Biochemist: The target is a ribbon-helix-helix antitoxin protein from Bacteroidales: MQDVAAYRAKILQVLTEAKDANGSPRLTDRQARGLVENLSDQELEDGMLFNSPEEVAELLLESGLA

The starting antibody Fv, numbered sequentially along each chain, is: VH: QVQLKESGPGLVQPSQTLSLTCTVSGFSLTSRGVNWVRQATGRGLEWMGGVYSKGSTLYNSALKSRLTITRDTSKSQVFLKMHSLQSEDTATYYCARFNLIGDGSDPNRDAWGQGTTVTVSS VL: DIQMTQSPASLSASLGETVTIECRASEDILDFLAWYQQKPGKSPQLLIYNADTLETGVPSRFSGSGSGTQYSLKINSLQSEDVASYFCQHFLVRPVTFGGGTKLELK

Modelled complex:
């Protein structure tokens, strides 16, 4: 029942809903779409067996954290 | 509020080891990483390496063979140790914390220490 | 690693002029780009993040633009306090890296 497109869309939704301390989006729409689009369908298929969309989004949000 | 401060010797002889300490406050080293960045007088910023929230380290490949970064999270301190100093290592050394994606609990997007100047003289 | 190439290395301009500083990334950085101002003897200060968003307190004469691999910092109506070095930085992935800098001076 797992659909890569639905999984990708849910990851994107979590990213676009993430807020900073002021209640503003943490990512622009372009940034959020780009991060999700950089994940191949195969990477997502492999990961969706073990990770929720929220877990993938959290990992993506920390990738630029220094 | 987020603050970082570098400390260490201002003068070091060639071939010696540099040891610097970055003392942080206003955030936990387990929530954000700390980076070391240096700048020779009148030159660009050179990222040296960093220790990240989960404890992993990453180094500039040009410095990797002689650079070690460690931390003591209970003392809120990050350490830089660099061996085999030469005159081209004369620079101002900064520690910095980046939060440019802006986590939801911390409004500060970046923070830099004031820097500590290290002179390598023969 | 992602290399950041910044131009020009130095720039002289008169008060009231508009100046532009360029930054090129070796690969698409998805607008994960910051601009810093560094005045002599001081630490860098953040001006712009996400390519075009001004940090709180930064004058509106500063603006950022670009996407993909090509980004610009523009200073309209140059003021004397804008004499500084300017650096771009990407923050897409680790390690974060800086451009070589642009030193801005008054004529």
């Amino acid at each position: 029942m797992q659909d890569v497109a639905a999984y990708r869309a849910k990851i994107l939704q979590v990213l676009t809903e993430a807020k900073d301390a002021n209640g503003s989006p943490r990512l622009t729409d372009r940034q959020a779409r780009g991060l999700v689009e950089n994940l191949s369908d195969q990477e997502l298929e492999d990961g969706m067996l073990f990770n929720s969309p929220e877990e993938v989004a959290e990992l993506l949000l920390e990738s630029g954290l220094a | 509020q987020v603050q970082l401060k570098e400390s260490g010797p201002g003068l070091v002889q060639p071939s010696q080891t540099l040891s610097l300490t970055c003392t942080v406050s206003g955030f936990s080293l387990t929530s954000r990483g700390v980076n070391w960045v240096r700048q020779a007088t009148g030159r660009g910023l050179e990222w040296m390496g960093g220790v990240y929230s989960k404890g992993s380290t990453l180094y500039n490949s040009a410095l990797k063979s002689r650079l070690t970064i460690t931390r003591d999270t209970s003392k809120s301190q990050v350490f830089l140790k660099m061996h085999s100093l030469q005159s081209e290592d004369t620079a101002t050394y900064y520690c910095a914390r980046f939060n440019l994606i802006g986590d939801g609990s911390d409004p500060n997007r970046d923070a830099w220490g004031q820097g500590t100047t290290v002179t390598v003289s023969s | 690693d992602i290399q950041m190439t910044q131009s020009p290395a130095s720039l002289s301009a008169s008060l009231g002029e508009t100046v532009t500083i360029e930054c090129r990334a070796s690969e698409d950085i998805l607008d994960f780009l910051a601009w810093y101002q560094q005045k002599p003897g001081k630490s860098p200060q953040l001006l712009i993040y996400n390519a075009d968003t001004l940090e709180t307190g930064v004058p509106s004469r500063f603006s950022g633009s670009g996407s993909g691999t090509q980004y610009s910092l523009k200073i309209n109506s140059l003021q004397s306090e804008d004499v500084a070095s300017y650096f771009c930085q990407h923050f897409l992935v680790r390690p974060v890296t800086f451009g070589g800098g642009t030193k801005l001076e008054l004529k």

Where does it sit?

Structural biologist: Light-chain loops lie against the target's helix around Arg30, Gln31 and Leu35, while heavy-chain loops reach its Arg26, Leu61 and Ala66. All structures and binding effects here are computed, not measured.

Biochemist: Take heavy-chain S56N and N99D with light-chain F91Y. Ser56 has no stable contact, while Asn99 and Phe91 graze the target's Leu65 and Gly64, respectively.

Structural biologist: They are expected to enhance affinity greatly, and this variant becomes the template. The pose shifts, Tyr91 rests on Gly64, and Asn56 and Asp99 make only faint contacts. Light-chain Val96 gains packing on the target's Leu65. Better seating may explain it, but no single mutation can take credit.

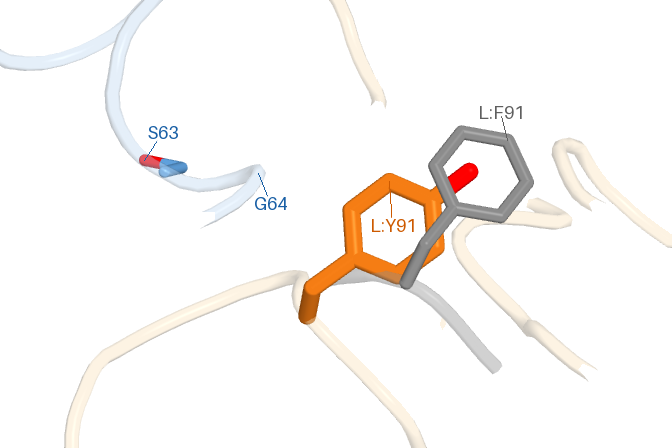
Light-chain F91Y near target Ser63 and Gly64, with the old side chain gray, the new one orange and target residues blue. Each close-up shows one of several predicted models, with close polar atoms joined by dashes; the text goes by what most predictions agree on, which may be fewer bonds.

Biochemist: What about heavy-chain G33A and G104P with light-chain L92F? The glycines brush the target's Ala66 and Ala21, respectively, and Leu92 skims its Gly34, Leu35 and Asn38.

Structural biologist: Predicted affinity hardly moves, so the template stays. Phe92 packs against those three helix residues, Ala33 meets the target's Glu62, and Pro104 its Asp20 and Arg26. Contacts lost elsewhere with Arg26 and Leu65 may offset these gains.

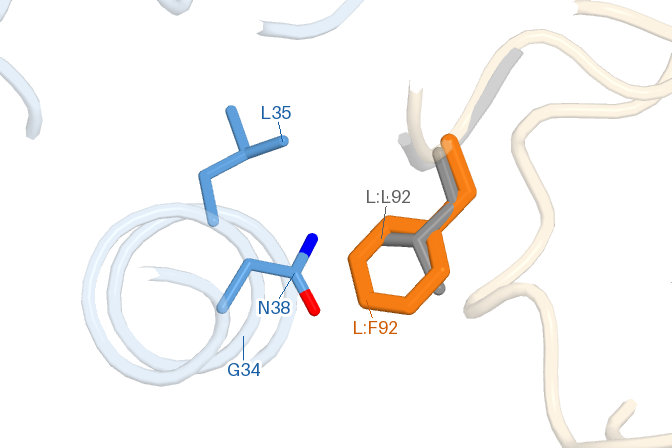
Light-chain L92F beside target Gly34, Leu35 and Asn38.

Biochemist: And heavy-chain I101V with G104A? In CDR-H3, Ile101 touches the target's Leu27 and hydrogen-bonds through its backbone to Arg26; Gly104 grazes Ala21.

Structural biologist: The pair is expected to reduce affinity. Val101 lies against Arg26 and Leu27, the backbone bond passes to heavy-chain Gly102, and Ala104 adds only glancing contacts. A shorter side chain or stiffer loop could be responsible.

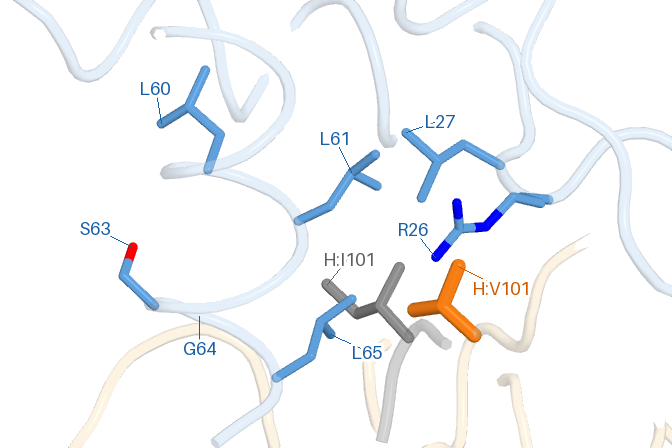
Heavy-chain I101V among target residues including Arg26, Leu27 and Leu61.

Biochemist: How do light-chain L30E and R94K fare? Leu30 lies on the target's Arg30 and Gly34, with a backbone bond to Gln31. Arg94 brushes Ser63 and Leu65.

Structural biologist: They are expected to reduce affinity sharply, and no reliable pose emerges. Glutamate might seem a partner for Arg30, but it probably replaces leucine's nonpolar packing poorly. R94K could also contribute.

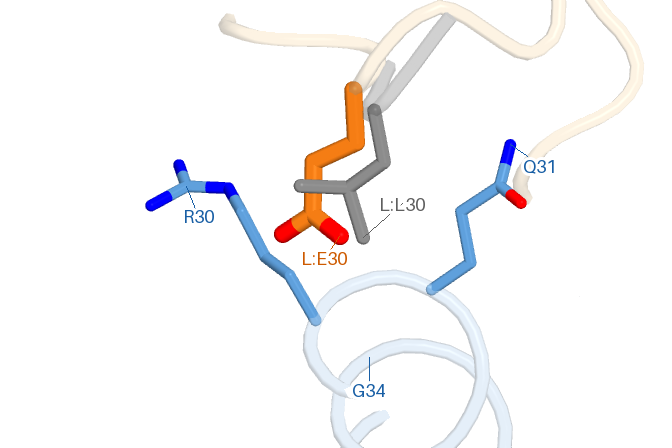
Light-chain L30E, overlaid on the template's pose, near target Arg30, Gln31 and Gly34.

Biochemist: Consider heavy-chain S53R with light-chain Y91E. Ser53 hydrogen-bonds to the target's Glu62, and Tyr91 covers its Gly64.

Structural biologist: Affinity is expected to stay about level. In a shifted pose, Arg53 forms salt bridges with the target's Glu58 and Glu62, while Glu91 has no lasting contact. Charge pairing may compensate for the missing ring. Neither mutation is kept.

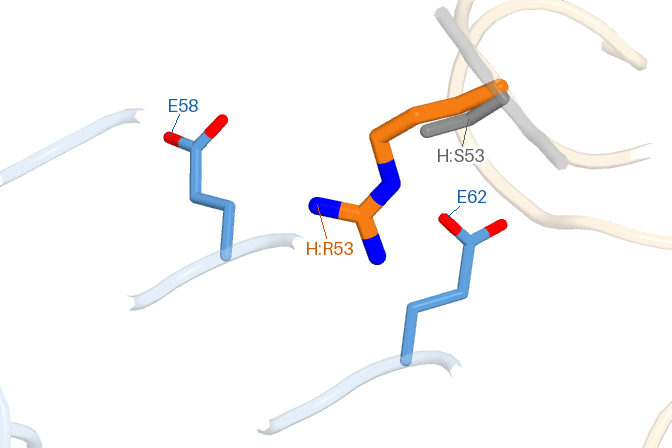
Heavy-chain S53R with target Glu58 and Glu62.

Biochemist: What of heavy-chain D103Y alone? Asp103 sits against the target's Asp20 and Arg26, with a backbone-to-backbone bond to Ala21.

Structural biologist: This mutation is expected to reduce affinity severely. Tyr103 loses the hold on Asp20 and Ala21, only skimming Arg26, Leu61, Glu62 and Ala66, and heavy-chain Ile101 loses its Arg26 bond. A compact acidic residue probably suits this loop, near a positive arginine, better than a bulky ring.

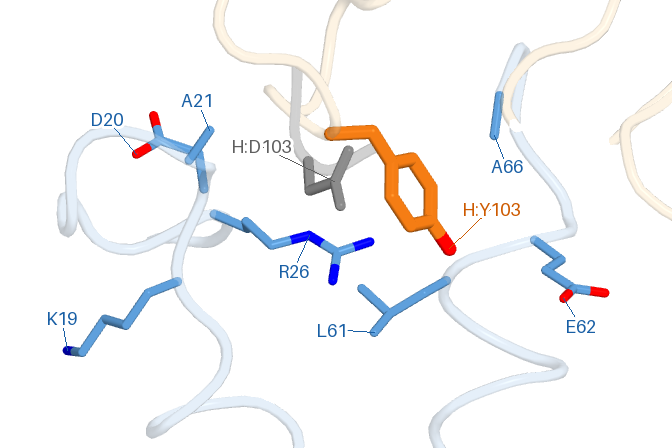
Heavy-chain D103Y amid target residues including Asp20, Ala21 and Arg26.

Biochemist: Then light-chain L30W with F32A? Leu30 contacts the target's Arg30, Gln31 and Gly34, and Phe32 spans its Leu27, Gln31 and Leu35.

Structural biologist: Together they are expected to reduce affinity. The pose moves, and Trp30 keeps leucine's partners, but Ala32 scarcely reaches Gln31. Uncovering the target's two leucines is the likelier cost, since a methyl group cannot replace a ring.

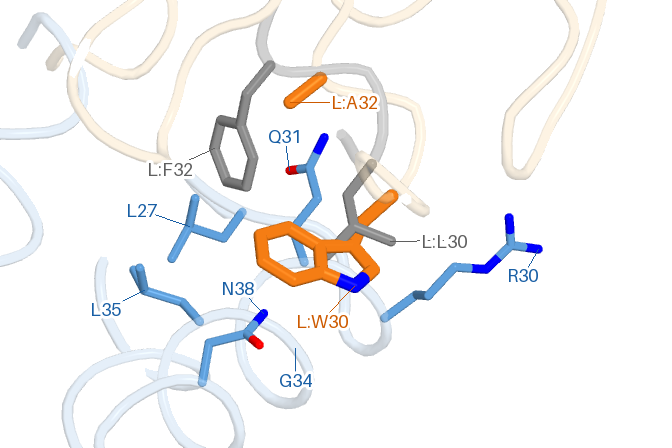
Light-chain L30W and F32A beside target residues including Leu27, Gln31 and Leu35.

Biochemist: And heavy-chain S53G, at the serine bonded to the target's Glu62?

Structural biologist: No real change in affinity is expected, and serine stays. Gly53 bonds to Glu62 through its backbone, which may explain why the side chain is dispensable.

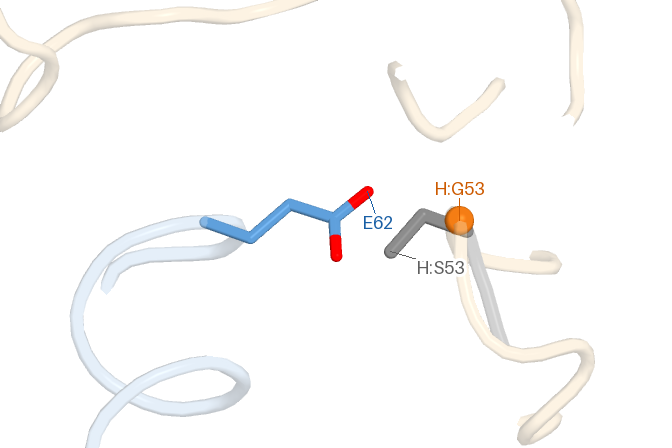
Heavy-chain S53G next to target Glu62.

Biochemist: Heavy-chain Leu100 rests on the target's Gly64. What does L100F do?

Structural biologist: It leaves predicted affinity much the same and is not kept. Phe100 finds no stable partner, suggesting that leucine's contact contributes little.

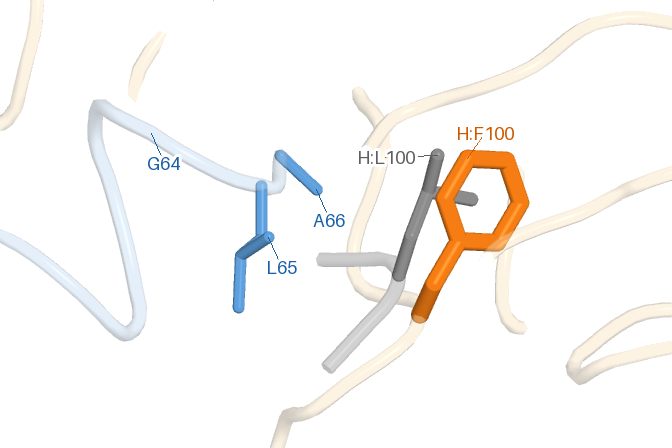
Heavy-chain L100F near target Gly64, Leu65 and Ala66.

Biochemist: Suppose heavy-chain N56I accompanies light-chain L30E. Asn56 grazes the target's Leu59, and Leu30 lies along its helix at Arg30, Gln31 and Gly34.

Structural biologist: That is expected to reduce affinity drastically, with no trustworthy placement of the antibody. Both variants containing L30E behave this way, which implicates the glutamate, though it never appears alone.

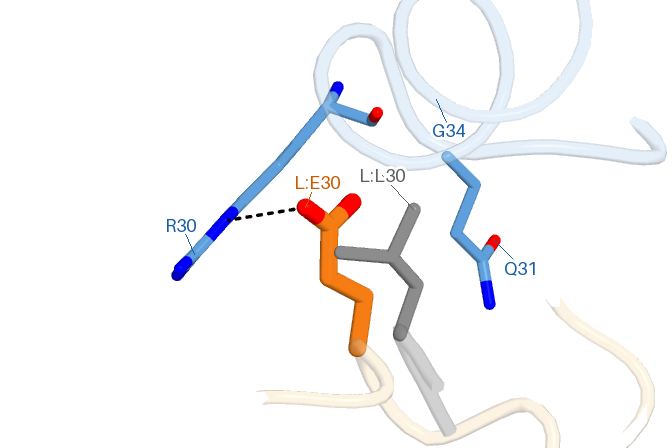
Light-chain L30E with target Arg30, Gln31 and Gly34.

Biochemist: How about light-chain L92F by itself, where leucine just reaches the target's Gly34, Leu35 and Asn38?

Structural biologist: It is expected to enhance affinity, giving a new template. Phe92 packs on all three and adds a backbone bond to Asn38. Glycine leaves room on a helix face, which the flat ring probably fills. The accompanying mutations may have masked this benefit earlier.

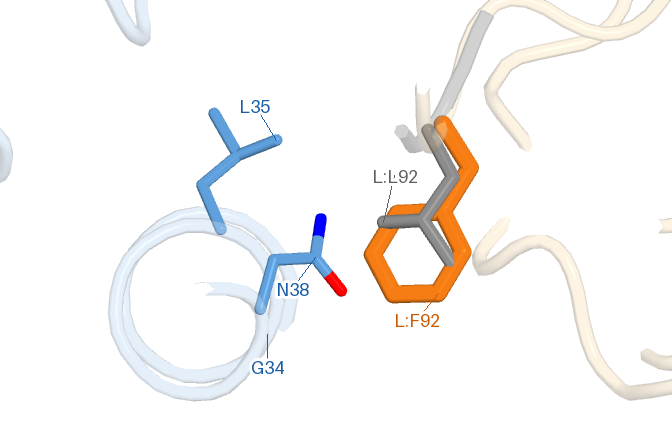
Light-chain L92F near target Gly34, Leu35 and Asn38.

Biochemist: On that template, take heavy-chain G33A and light-chain V93A. Gly33 shares a backbone bond with the target's Ala66, and Val93 leans on its Asn38.

Structural biologist: Expected affinity is essentially unchanged, so the template stands. Ala33 bonds to the target's Glu62 instead, Ala93 hardly reaches Asn38, and light-chain Phe92 loses its packing on Leu35. The contacts don't explain why these losses cost so little.

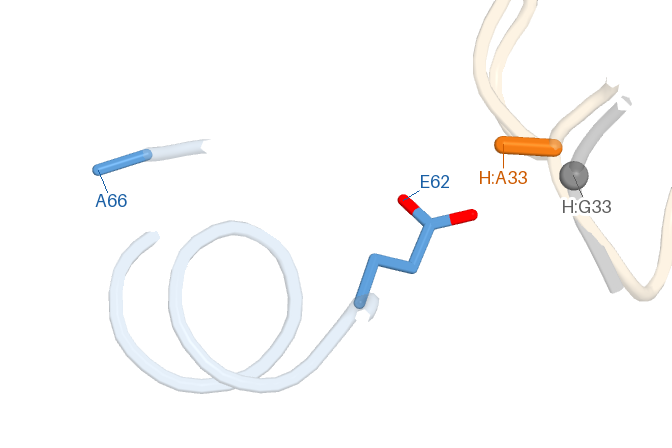
Heavy-chain G33A with target Glu62 and Ala66.

Biochemist: And light-chain N50K with F92L? Asn50 hydrogen-bonds to the target's Gln31, while Phe92 covers its Gly34, Leu35 and Asn38.

Structural biologist: They are expected to reduce affinity by a wide margin. Lys50 has no steady partner, Leu92 only brushes the helix, and heavy-chain Ile101 lets go of the target's Arg26 and Leu27. Undoing L92F likely explains part of this; trading a short amide for a long positive side chain may explain the rest.

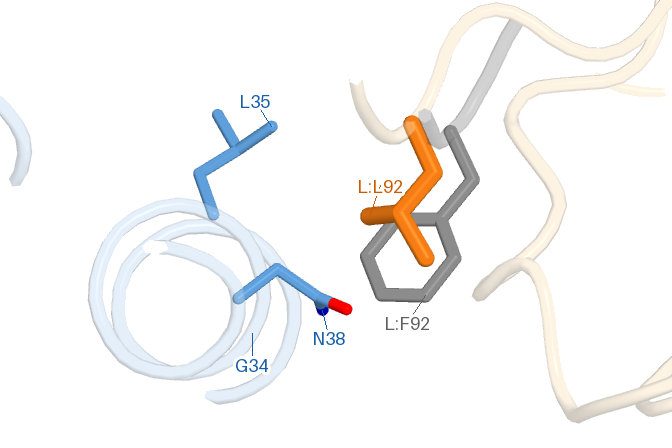
Light-chain F92L beside target Gly34, Leu35 and Asn38.

Biochemist: What about heavy-chain L58N with light-chain V93D? Leu58 makes no regular contact, and Val93 touches the target's Asn38.

Structural biologist: This variant is expected to enhance affinity and becomes the template. Asn58 stays clear of the target, Asp93 still packs on Asn38, and heavy-chain Ile101 gains contact with the target's Leu61. That extra packing may help, but the contacts don't reveal which mutation matters.

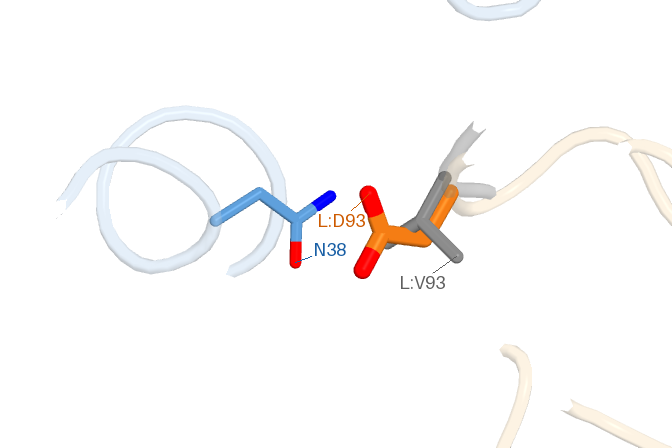
Light-chain V93D next to target Asn38.

Biochemist: Consider heavy-chain S105N with light-chain F32R and V96H. Ser105 grazes the target's Ala21, Phe32 covers its Leu27, Gln31 and Leu35, and Val96 meets its Leu65.

Structural biologist: The combination is expected to reduce affinity steeply, leaving no credible pose. Putting charged or polar groups against the target's leucines is a plausible cause, though the three mutations cannot be separated.

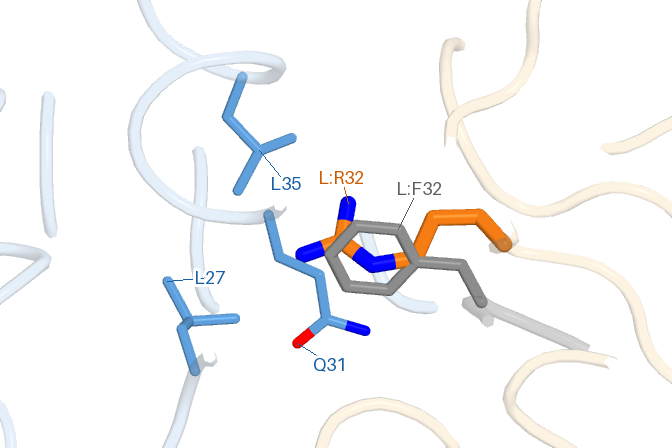
Light-chain F32R with target Leu27, Gln31 and Leu35.

Biochemist: Which design comes out best overall?

Structural biologist: The one with heavy-chain S56N, L58N and N99D and light-chain F91Y, L92F and V93D. Its modelled interface is confident, and its predicted affinity is far above that of the starting Fv. Its sequence is: VH: QVQLKESGPGLVQPSQTLSLTCTVSGFSLTSRGVNWVRQATGRGLEWMGGVYSKGNTNYNSALKSRLTITRDTSKSQVFLKMHSLQSEDTATYYCARFDLIGDGSDPNRDAWGQGTTVTVSS VL: DIQMTQSPASLSASLGETVTIECRASEDILDFLAWYQQKPGKSPQLLIYNADTLETGVPSRFSGSGSGTQYSLKINSLQSEDVASYFCQHYFDRPVTFGGGTKLELK

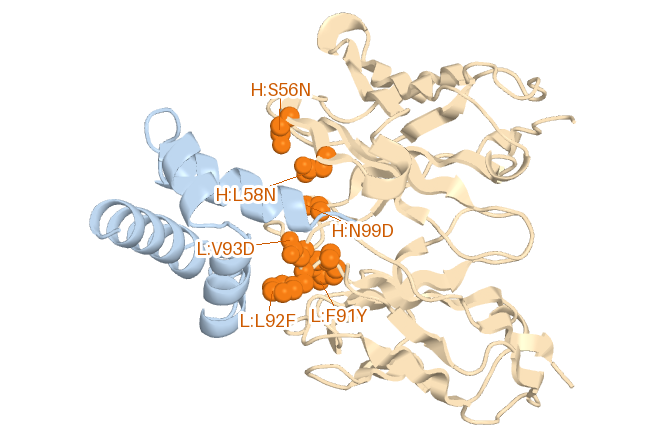
The final complex, with the target pale blue, the binder pale orange and side chains differing from the start as orange spheres.

Biochemist: So what does this target want from a binder?

Structural biologist: The predictions favor nonpolar cover for its helix from Arg30 to Asn38: light-chain Leu30, with aromatic rings at 32 and 92. Light-chain Asn50 supplies an amide for the target's Gln31, and Val96 a nonpolar partner for its Leu65. On the heavy chain, they favor Ile101 against the target's Leu27 and Leu61, and compact Asp103 at its Asp20 and Ala21. Heavy-chain positions 53 and 100 appear tolerant.

They argue against tyrosine at heavy-chain 103 and leucine at light-chain 92. Less certainly, since these mutations come in combinations, they disfavor charges at light-chain 30, 32 and 50, and shrinking light-chain Phe32 or heavy-chain Ile101.